Engineer: An isoleucine on one of the target's helices sits ringed by greasy binder side chains, mostly phenylalanines. The target is bacterial peptidyl-tRNA hydrolase, and the binder is a 66-residue minibinder.

Target: MSSRIVKQVIVMRKDLNMRKGKMIAQGAHASIAFLTRHATIEGNTLQTSVRNPEEVQEWMTKGFTKICLSVDSEEELDRVYQQALEDGLNATLITDSGLTEFGGVPTKTCCAIGPNLNTDIDKITKDLKLL

Starting binder: QLSESEMFQLLFSAVAIAIIYNSLQSARGEGGYLILEFPSEEAAKEFLRKAKKFFEDDDADFFFFQ

This is the structural model for those sequences.
């Protein structure tokens, strides 16, 4: 078994009953945010701070494996997000502004964990259901 | 027709493919950073602009034709 297998996991709040198009938009936001949120451009390079940069490099060069999972509450979403941060992994939490849905209330909708080693992510997500 | 889970995996993988399609020359993990090299400064800027516009818009929604 190779310890060099890496992935990114999207954890979506299924309890919000978002339309599929909204879930796709929120998940895409979560997935790319590690790369774009704080990126700087210097000459022909784009640079961003990441945890475990060799694992992120592997993900970028080996096909961008993604797994989509679900949770049924804000509490569960917060738990997996915070655990990822405590474990030293890459993680991004998405809070929708609520301007087009959710009655104008900012709402945590999903998070991304990784890109990181499969085994590190699995410790956090092994009991979650597929989206 | 794909299952719902397979559809989301495919669509999120399309994000990754779009990154590659914008002519990324290299990706290196070094010194706490991910460093992406493009053919030009213009290519790097266009990649970032497209990625933010398409994927980071808080109000974005995707509509599917049936």
């Amino acid at each position: 078994m190779s310890s060099r297998i890496v992935k990114q996991v999207i954890v979506m709040r299924k309890d919000l009953n978002m339309r599929k198009g909204k879930m796709i938009a929120q998940g895409a936001h979560a997935s790319i945010a590690f790369l774009t949120r704080h990126a700087t451009i210097e000459g022909n390079t784009l640079q961003t701070s990441v945890r475990n940069p060799e694992e992120v490099q592997e993900w970028m060069t080996k096909g961008f494996t993604k797994i989509c999972l679900s949770v049924d509450s804000e509490e569960e979403l917060d738990r997996v997000y915070q655990q990822a941060l405590e474990d030293g992994l890459n993680a991004t939490l998405i809070t929708d502004s609520g301007l087009t849905e959710f009655g104008g209330v900012p709402t945590k909708t999903c998070c991304a964990i990784g890109p990181n080693l499969n085994t590190d992510i699995d410790k956090i997500t092994k009991d979650l259901k597929l989206l | 027709q794909l299952s719902e889970s397979e559809m989301f995996q495919l669509l999120f993988s399309a994000v990754a493919i779009a990154i590659i399609y914008n002519s990324l020359q290299s990706a290196r993990g070094e010194g706490g950073y991910l460093i992406l090299e493009f053919p030009s400064e213009e290519a790097a800027k266009e990649f970032l602009r497209k990625a933010k516009k398409f994927f980071e818009d808080d109000d974005a929604d995707f509509f599917f034709f049936q």

Analyst: That is target I24. Every structure and binding change here is a computational prediction, not an observation. Each mutant is compared with the baseline, the best design so far.

Engineer: Binder F55, in helix 2, rests on target A28 and I32. In the following loop, A60 grazes target K22 and A25, and F62 holds target G21 and I24. Can I order F55->G, A60->P and F62->E together without losing binding?

Analyst: Yes, predicted binding holds steady, and the baseline stays. G55 makes a backbone hydrogen bond to target H29, P60 lies against target A25, and E62 lets go. Binder F54 picks up target A28, perhaps compensating.

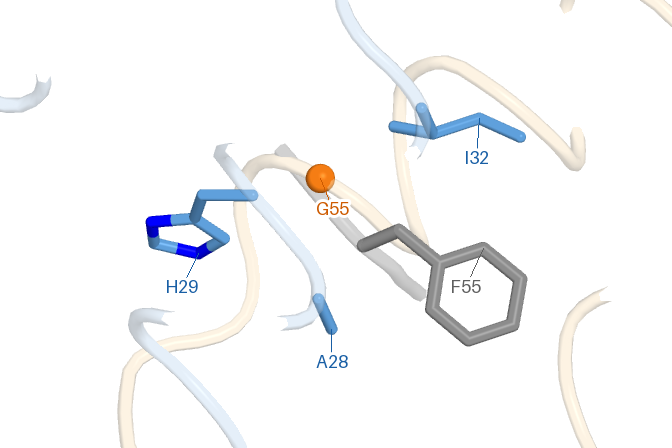
F55->G near target A28, H29 and I32, with the old side chain gray, the new one orange and target residues blue. Here and below, any dashes link polar atoms that lie close in one sampled model; only those that persist from model to model count as bonds in the text.

Engineer: Binder Y33, on strand 2, lies against target T48 and S49. I claim Y33->H binds about as well as the baseline. True or false?

Analyst: True, as modelled. Histidine keeps both contacts, so a smaller ring seems sufficient.

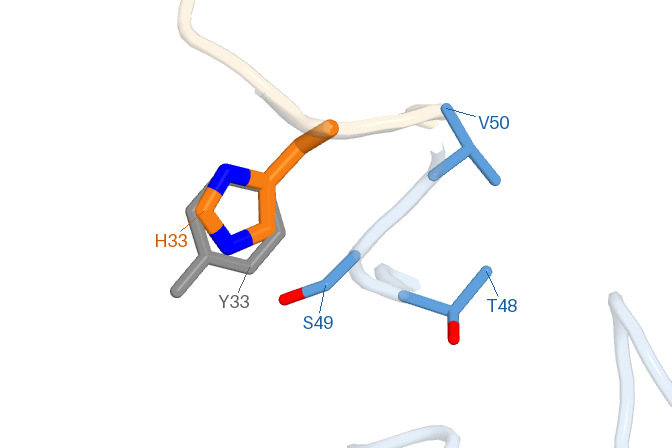
Y33->H with target T48, S49 and V50.

Engineer: Binder G29, on strand 1, hydrogen-bonds through its backbone to target Q57. L36, on strand 2, pairs with target L46 and touches target L35 and M60. E56, in helix 2, meets target H29 and hydrogen-bonds to target T36. Is G29->N with L36->S and E56->L worth it?

Analyst: No, predicted binding falls steeply, and the model finds no convincing placement for the binder. Serine may leave a hydrophobic patch uncovered, but the edits cannot be separated.

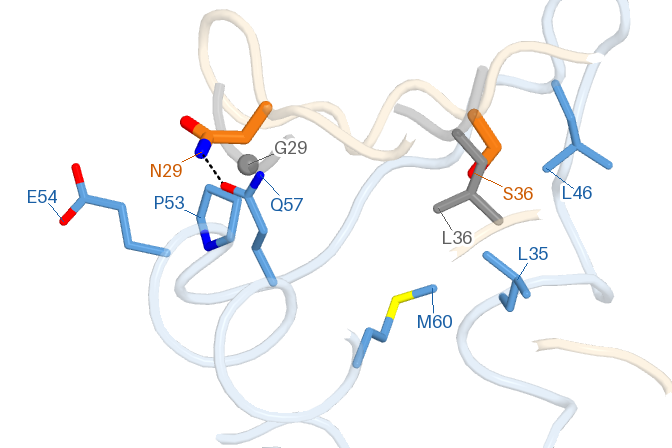
L36->S and G29->N with target L35, L46, P53, E54, Q57 and M60.

Engineer: Does G29->I alone, at that backbone contact with target Q57, leave binding intact?

Analyst: No, it impairs predicted binding. Isoleucine reaches target P53, E54 and Q57, but binder G32 loses its backbone bond to target V50, and binder L34 leaves target V50 and V56. The added bulk probably pries at the end of the strand pairing.

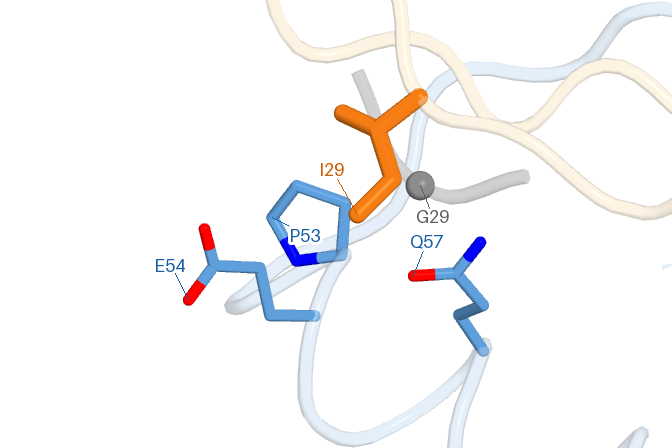
G29->I with target P53, E54 and Q57.

Engineer: Binder F38, just past strand 2, bonds through its backbone to target N44. Can I safely order F38->Y with G29->I and F62->M, which alter the contacts with target Q57, G21 and I24?

Analyst: No, binding is expected to drop. Y38 keeps its bonds, M62 disengages, and I29 presses on target P53 and Q57. The backbone bond to target V50 disappears again, so G29->I could account for the loss.

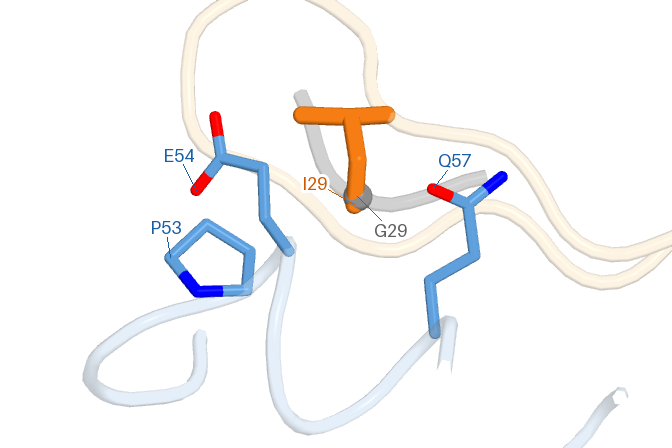
G29->I, within the combined mutant, with target P53, E54 and Q57.

Engineer: Binder loop residue D58 hydrogen-bonds to target K22 and S97, close to the like-charged target D96. Is it true that D58->E binds about as well as the baseline?

Analyst: Yes, the predictions are about equal. Glutamate preserves those bonds and now touches target D96, so any repulsion presumably remains.

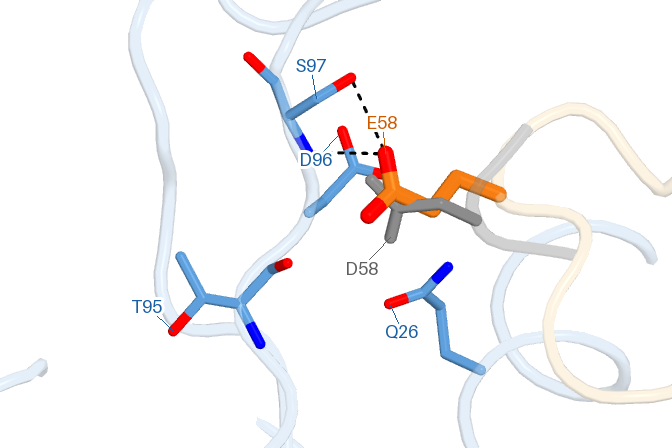
D58->E with target Q26, T95, D96 and S97.

Engineer: Binder L34, on strand 2, pairs with target T48 and nestles among target V50, V56 and M60. Is L34->Y worth trying?

Analyst: Probably not; binding is predicted to fall. Tyrosine adds contact with target L35 and a hydrogen bond to target Q57. However, binder G29 loses its own bond to Q57, and binder L36 and F47 lose packing. The ring may crowd its neighbors.

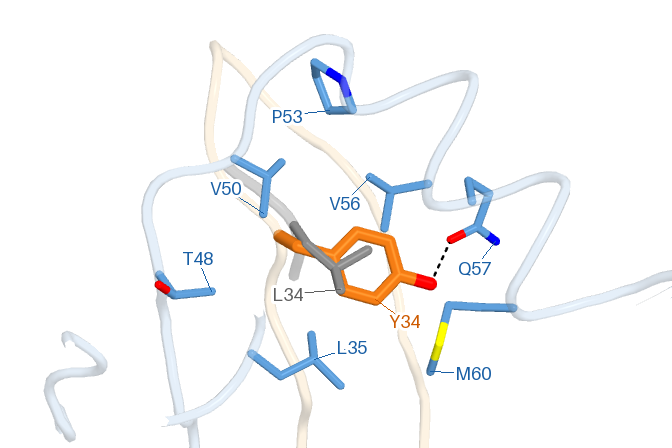
L34->Y with target L35, T48, V50, P53, V56, Q57 and M60.

Engineer: Binder S23, in a loop, and F54, in helix 2, have no lasting target contact, while F38 bonds to target N44. Do S23->G, F38->Y and F54->L together leave binding intact?

Analyst: Yes, essentially untouched in the model. G23 and L54 stay off the target. Y38 keeps the bonds to N44, which use its backbone and so probably tolerate either ring.

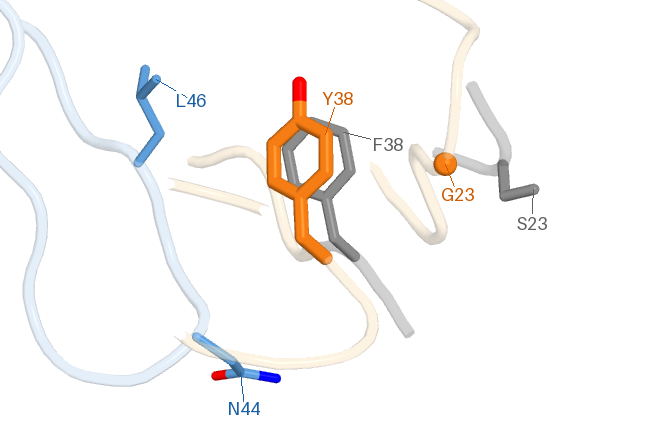
F38->Y and S23->G, with target N44 and L46.

Engineer: In binder helix 1, F8 covers target K20, M23, I24 and L131, I19 touches target I32, and I20 touches target F64. Can I order F8->L, I19->F and I20->M without a penalty?

Analyst: Yes, predicted binding holds. L8 retains only target I24 and F19 loses contact, while M20 spans target M60 and F64. Gains and losses may cancel.

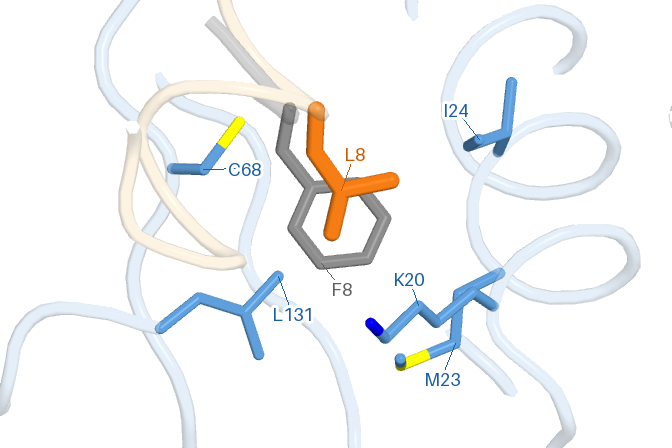
F8->L with target K20, M23, I24, C68 and L131.

Engineer: Binder I35, on strand 2, touches target T45 and Q47. In helix 2, L48 sits among target T36, A39, I41 and L46, and E56 meets target H29 and T36. I claim I35->V with L48->H and E56->L matches the baseline. True?

Analyst: False; the mutant is predicted to bind worse. V35 keeps its partners, but H48 and L56 both lose target T36, and L56 merely brushes target R37. A polar ring in a greasy patch or the missing hydrogen bond could be responsible.

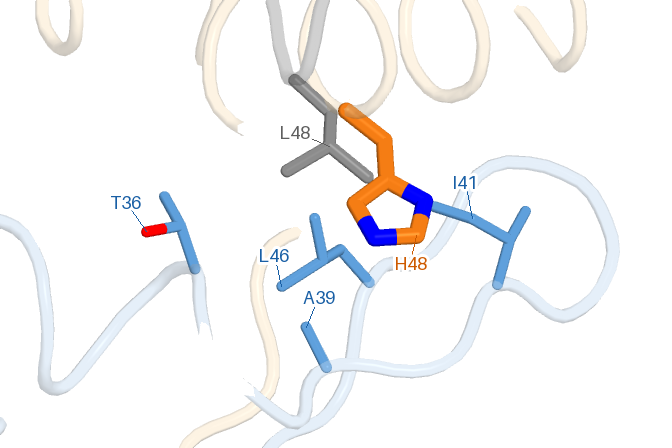
L48->H with target T36, A39, I41 and L46.

Engineer: Binder Q9, in helix 1, leans on target C68. Is Q9->D worthwhile?

Analyst: Not for binding; no change is expected. The shorter aspartate loses that contact, which apparently contributes little here.

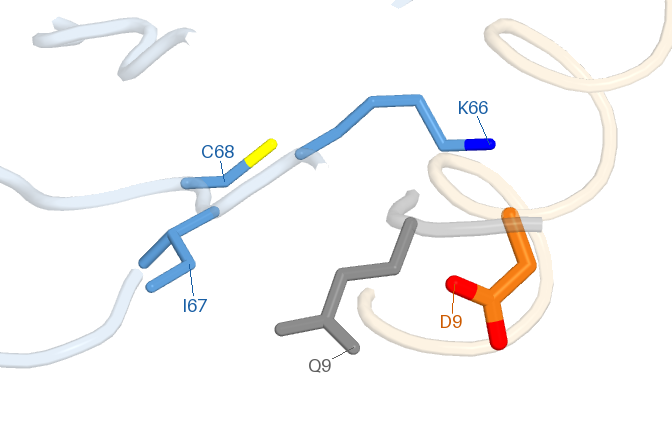
Q9->D with target K66, I67 and C68.

Engineer: Binder F62 has a backbone bond to target G21 and packs against G21 and I24. Does F62->Y preserve binding?

Analyst: Yes, the prediction barely moves. Y62 makes no lasting contact, while binder D58 gains a hydrogen bond to target H29. This loop seems able to settle in several ways.

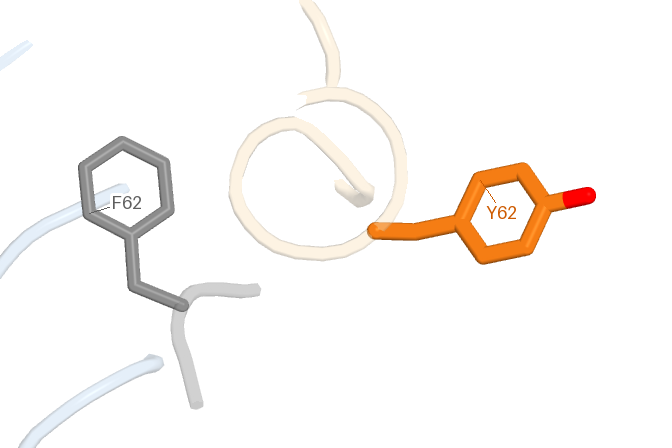
F62->Y, with the old binder laid onto the new pose and no target residue close enough to draw.

Engineer: Binder A16, in helix 1, grazes target K66. Y21, in the next loop, has no regular partner, and F55 rests on target A28 and I32. Can I order A16->V, Y21->F and F55->L without losing binding?

Analyst: Yes, predicted binding improves, and this mutant becomes the baseline. V16 touches target I32 and K66, F21 meets target F64, and L55 lies along target H29, I32, A33 and T36. A closer hydrophobic fit is a plausible reason, though no single edit can take credit.

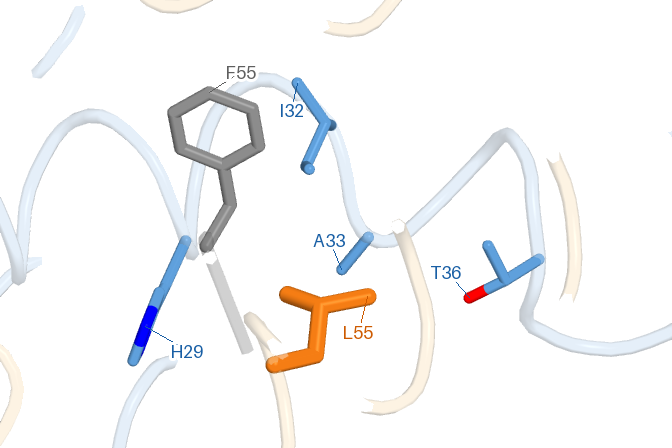
F55->L with target H29, I32, A33 and T36, the old binder laid onto the new pose.

Engineer: Binder F62 now touches target I24 and A25 and still bonds to target G21. True or false: F62->E binds about as well as this baseline?

Analyst: True in the predictions. E62 disengages and binder D61 loses its salt bridge to target R19, but binder D57 and D58 gain backbone bonds to target H29 and Q26. The loop appears to trade contacts.

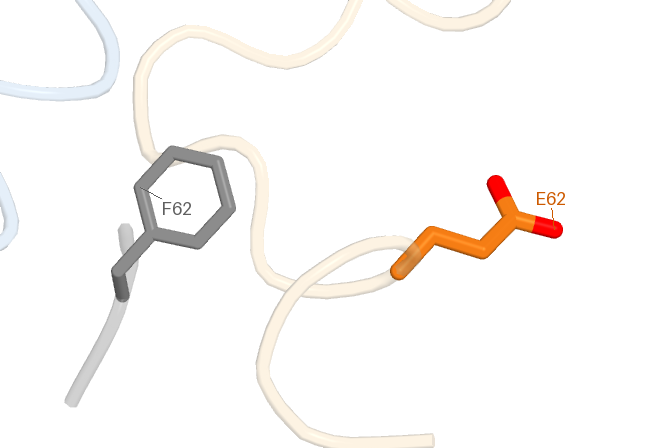
F62->E, with the old binder laid onto the new pose and no target residue near enough to show.

Engineer: Binder S5, early in helix 1, only skims target C68, L130 and L131. Is S5->N worth it?

Analyst: No binding change is predicted, so the baseline stands. Asparagine settles against target L130, apparently too small a contact to matter.

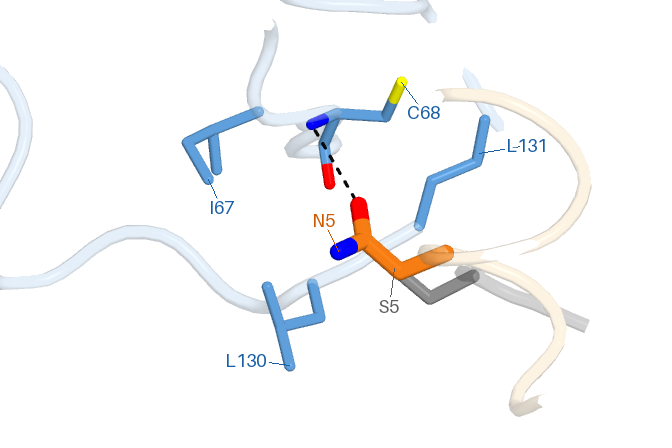
S5->N with target I67, C68, L130 and L131.

Engineer: Binder G29 still bonds to target Q57. Does G29->I leave binding intact on this baseline?

Analyst: No, modelled binding suffers. Isoleucine again meets target P53, E54 and Q57, and binder G32 again loses target V50. The repetition suggests this spot has little room for a side chain.

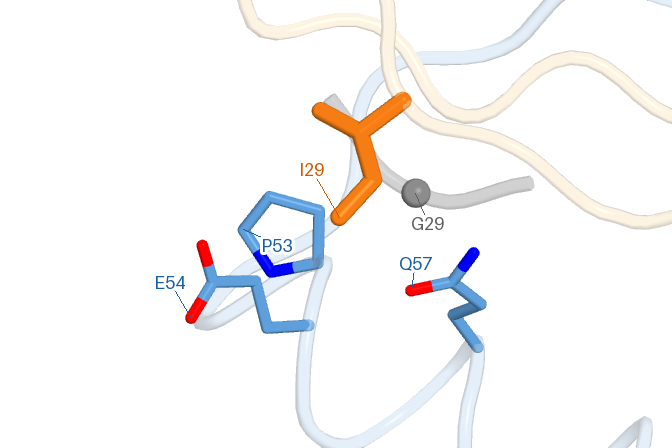
G29->I on the updated baseline, with target P53, E54 and Q57.

Engineer: Binder F65, in the tail, lies against target K20 and I24. Can I order F65->Y without worrying about binding?

Analyst: Yes, a large gain is predicted, and this becomes the baseline. Y65 keeps both contacts and adds a backbone bond to target G21. Binder S5 and Q9 also gain hydrogen bonds to the backbones of target L131 and C68. The tail and helix 1 may seat better, but the hydroxyl has no evident partner, so the contacts don't fully explain it.

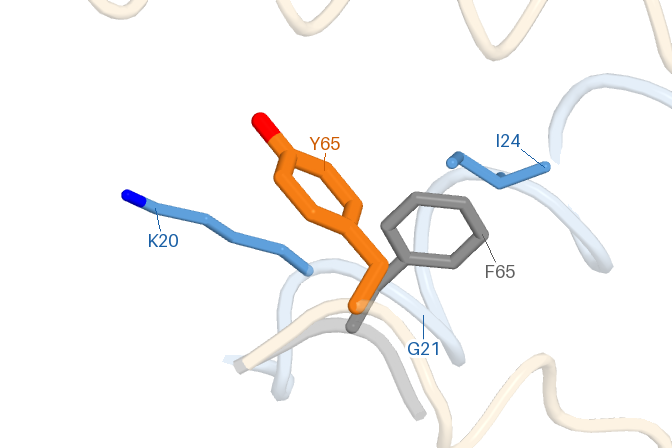
F65->Y with target K20, G21 and I24.

Engineer: Binder A27, on strand 1, touches target M60. I claim A27->P and the baseline bind about equally. True or false?

Analyst: False; the mutant is predicted to bind far worse. Proline touches target M60 and T61, but the distant bonds from binder S5 and Q9 vanish. Proline lacks a backbone NH and fits strands poorly, so it may distort the fold.

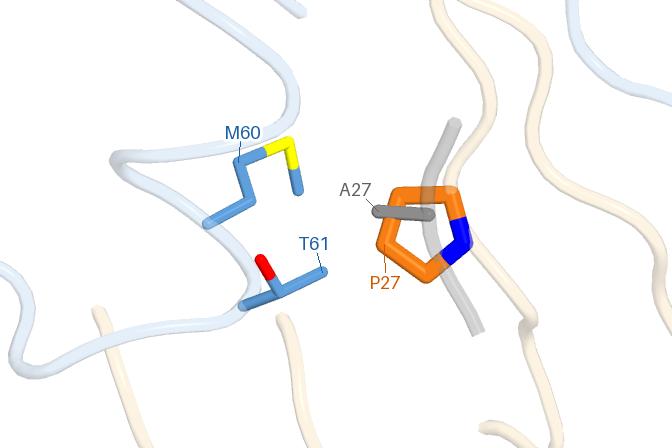
A27->P with target M60 and T61.

Engineer: Binder F8 covers target K20, M23, I24, C68 and L131. F47, in helix 2, touches target L46, and F62 holds target G21, I24 and A25. Is F8->N with F47->L and F62->W worth it?

Analyst: No, a large drop is predicted. N8 only grazes target C68, L47 scarcely reaches target L46, and W62 lets go. Helix 1 also loses its bonds to target K20, C68 and L131. Since other position 62 edits are tolerated, I suspect the polar N8 or smaller L47, but neither is isolated.

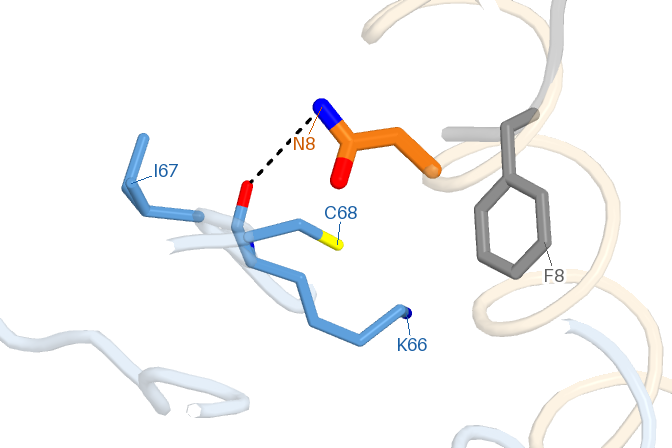
F8->N with target K66, I67 and C68, the old binder laid onto the new pose.

Engineer: Which design is best overall?

Analyst: The one carrying A16->V, Y21->F, F55->L and F65->Y, predicted to bind far better than the start.

Final binder: QLSESEMFQLLFSAVVIAIIFNSLQSARGEGGYLILEFPSEEAAKEFLRKAKKFLEDDDADFFFYQ

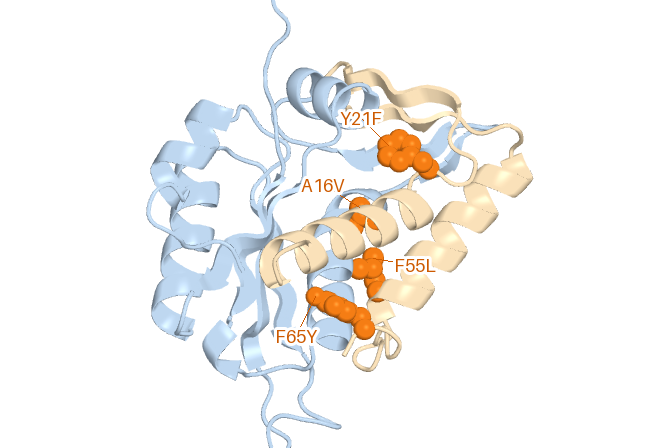
The final complex, target pale blue and binder pale orange, with side chains that differ from the start as orange spheres.

Engineer: What does this target want from a binder?

Analyst: The predictions favor hydrophobic coverage of the target helix bearing I24, A28 and I32. Binder F8 and F12 supply rings, V16 and L55 supply aliphatic packing, and F21 meets nearby target F64. Beside target K20 and I24, tyrosine is strongly preferred to phenylalanine at binder position 65.

They also favor binder residues 32 to 38 pairing backbone to backbone with target V50, T48, L46 and N44. Keep glycine at binder 29, alanine at 27 and leucine at 34. Leucines at 36 and 48 look prudent, although that evidence comes from combined edits.

Binder positions 5, 9, 33, 58 and 62 tolerate their individual substitutions. Avoid bulk at 29 and 34 and proline at 27, and be wary of polar residues at 8, 36 and 48. Extra contacts at one position can come with weaker predicted binding when neighboring backbone bonds are lost.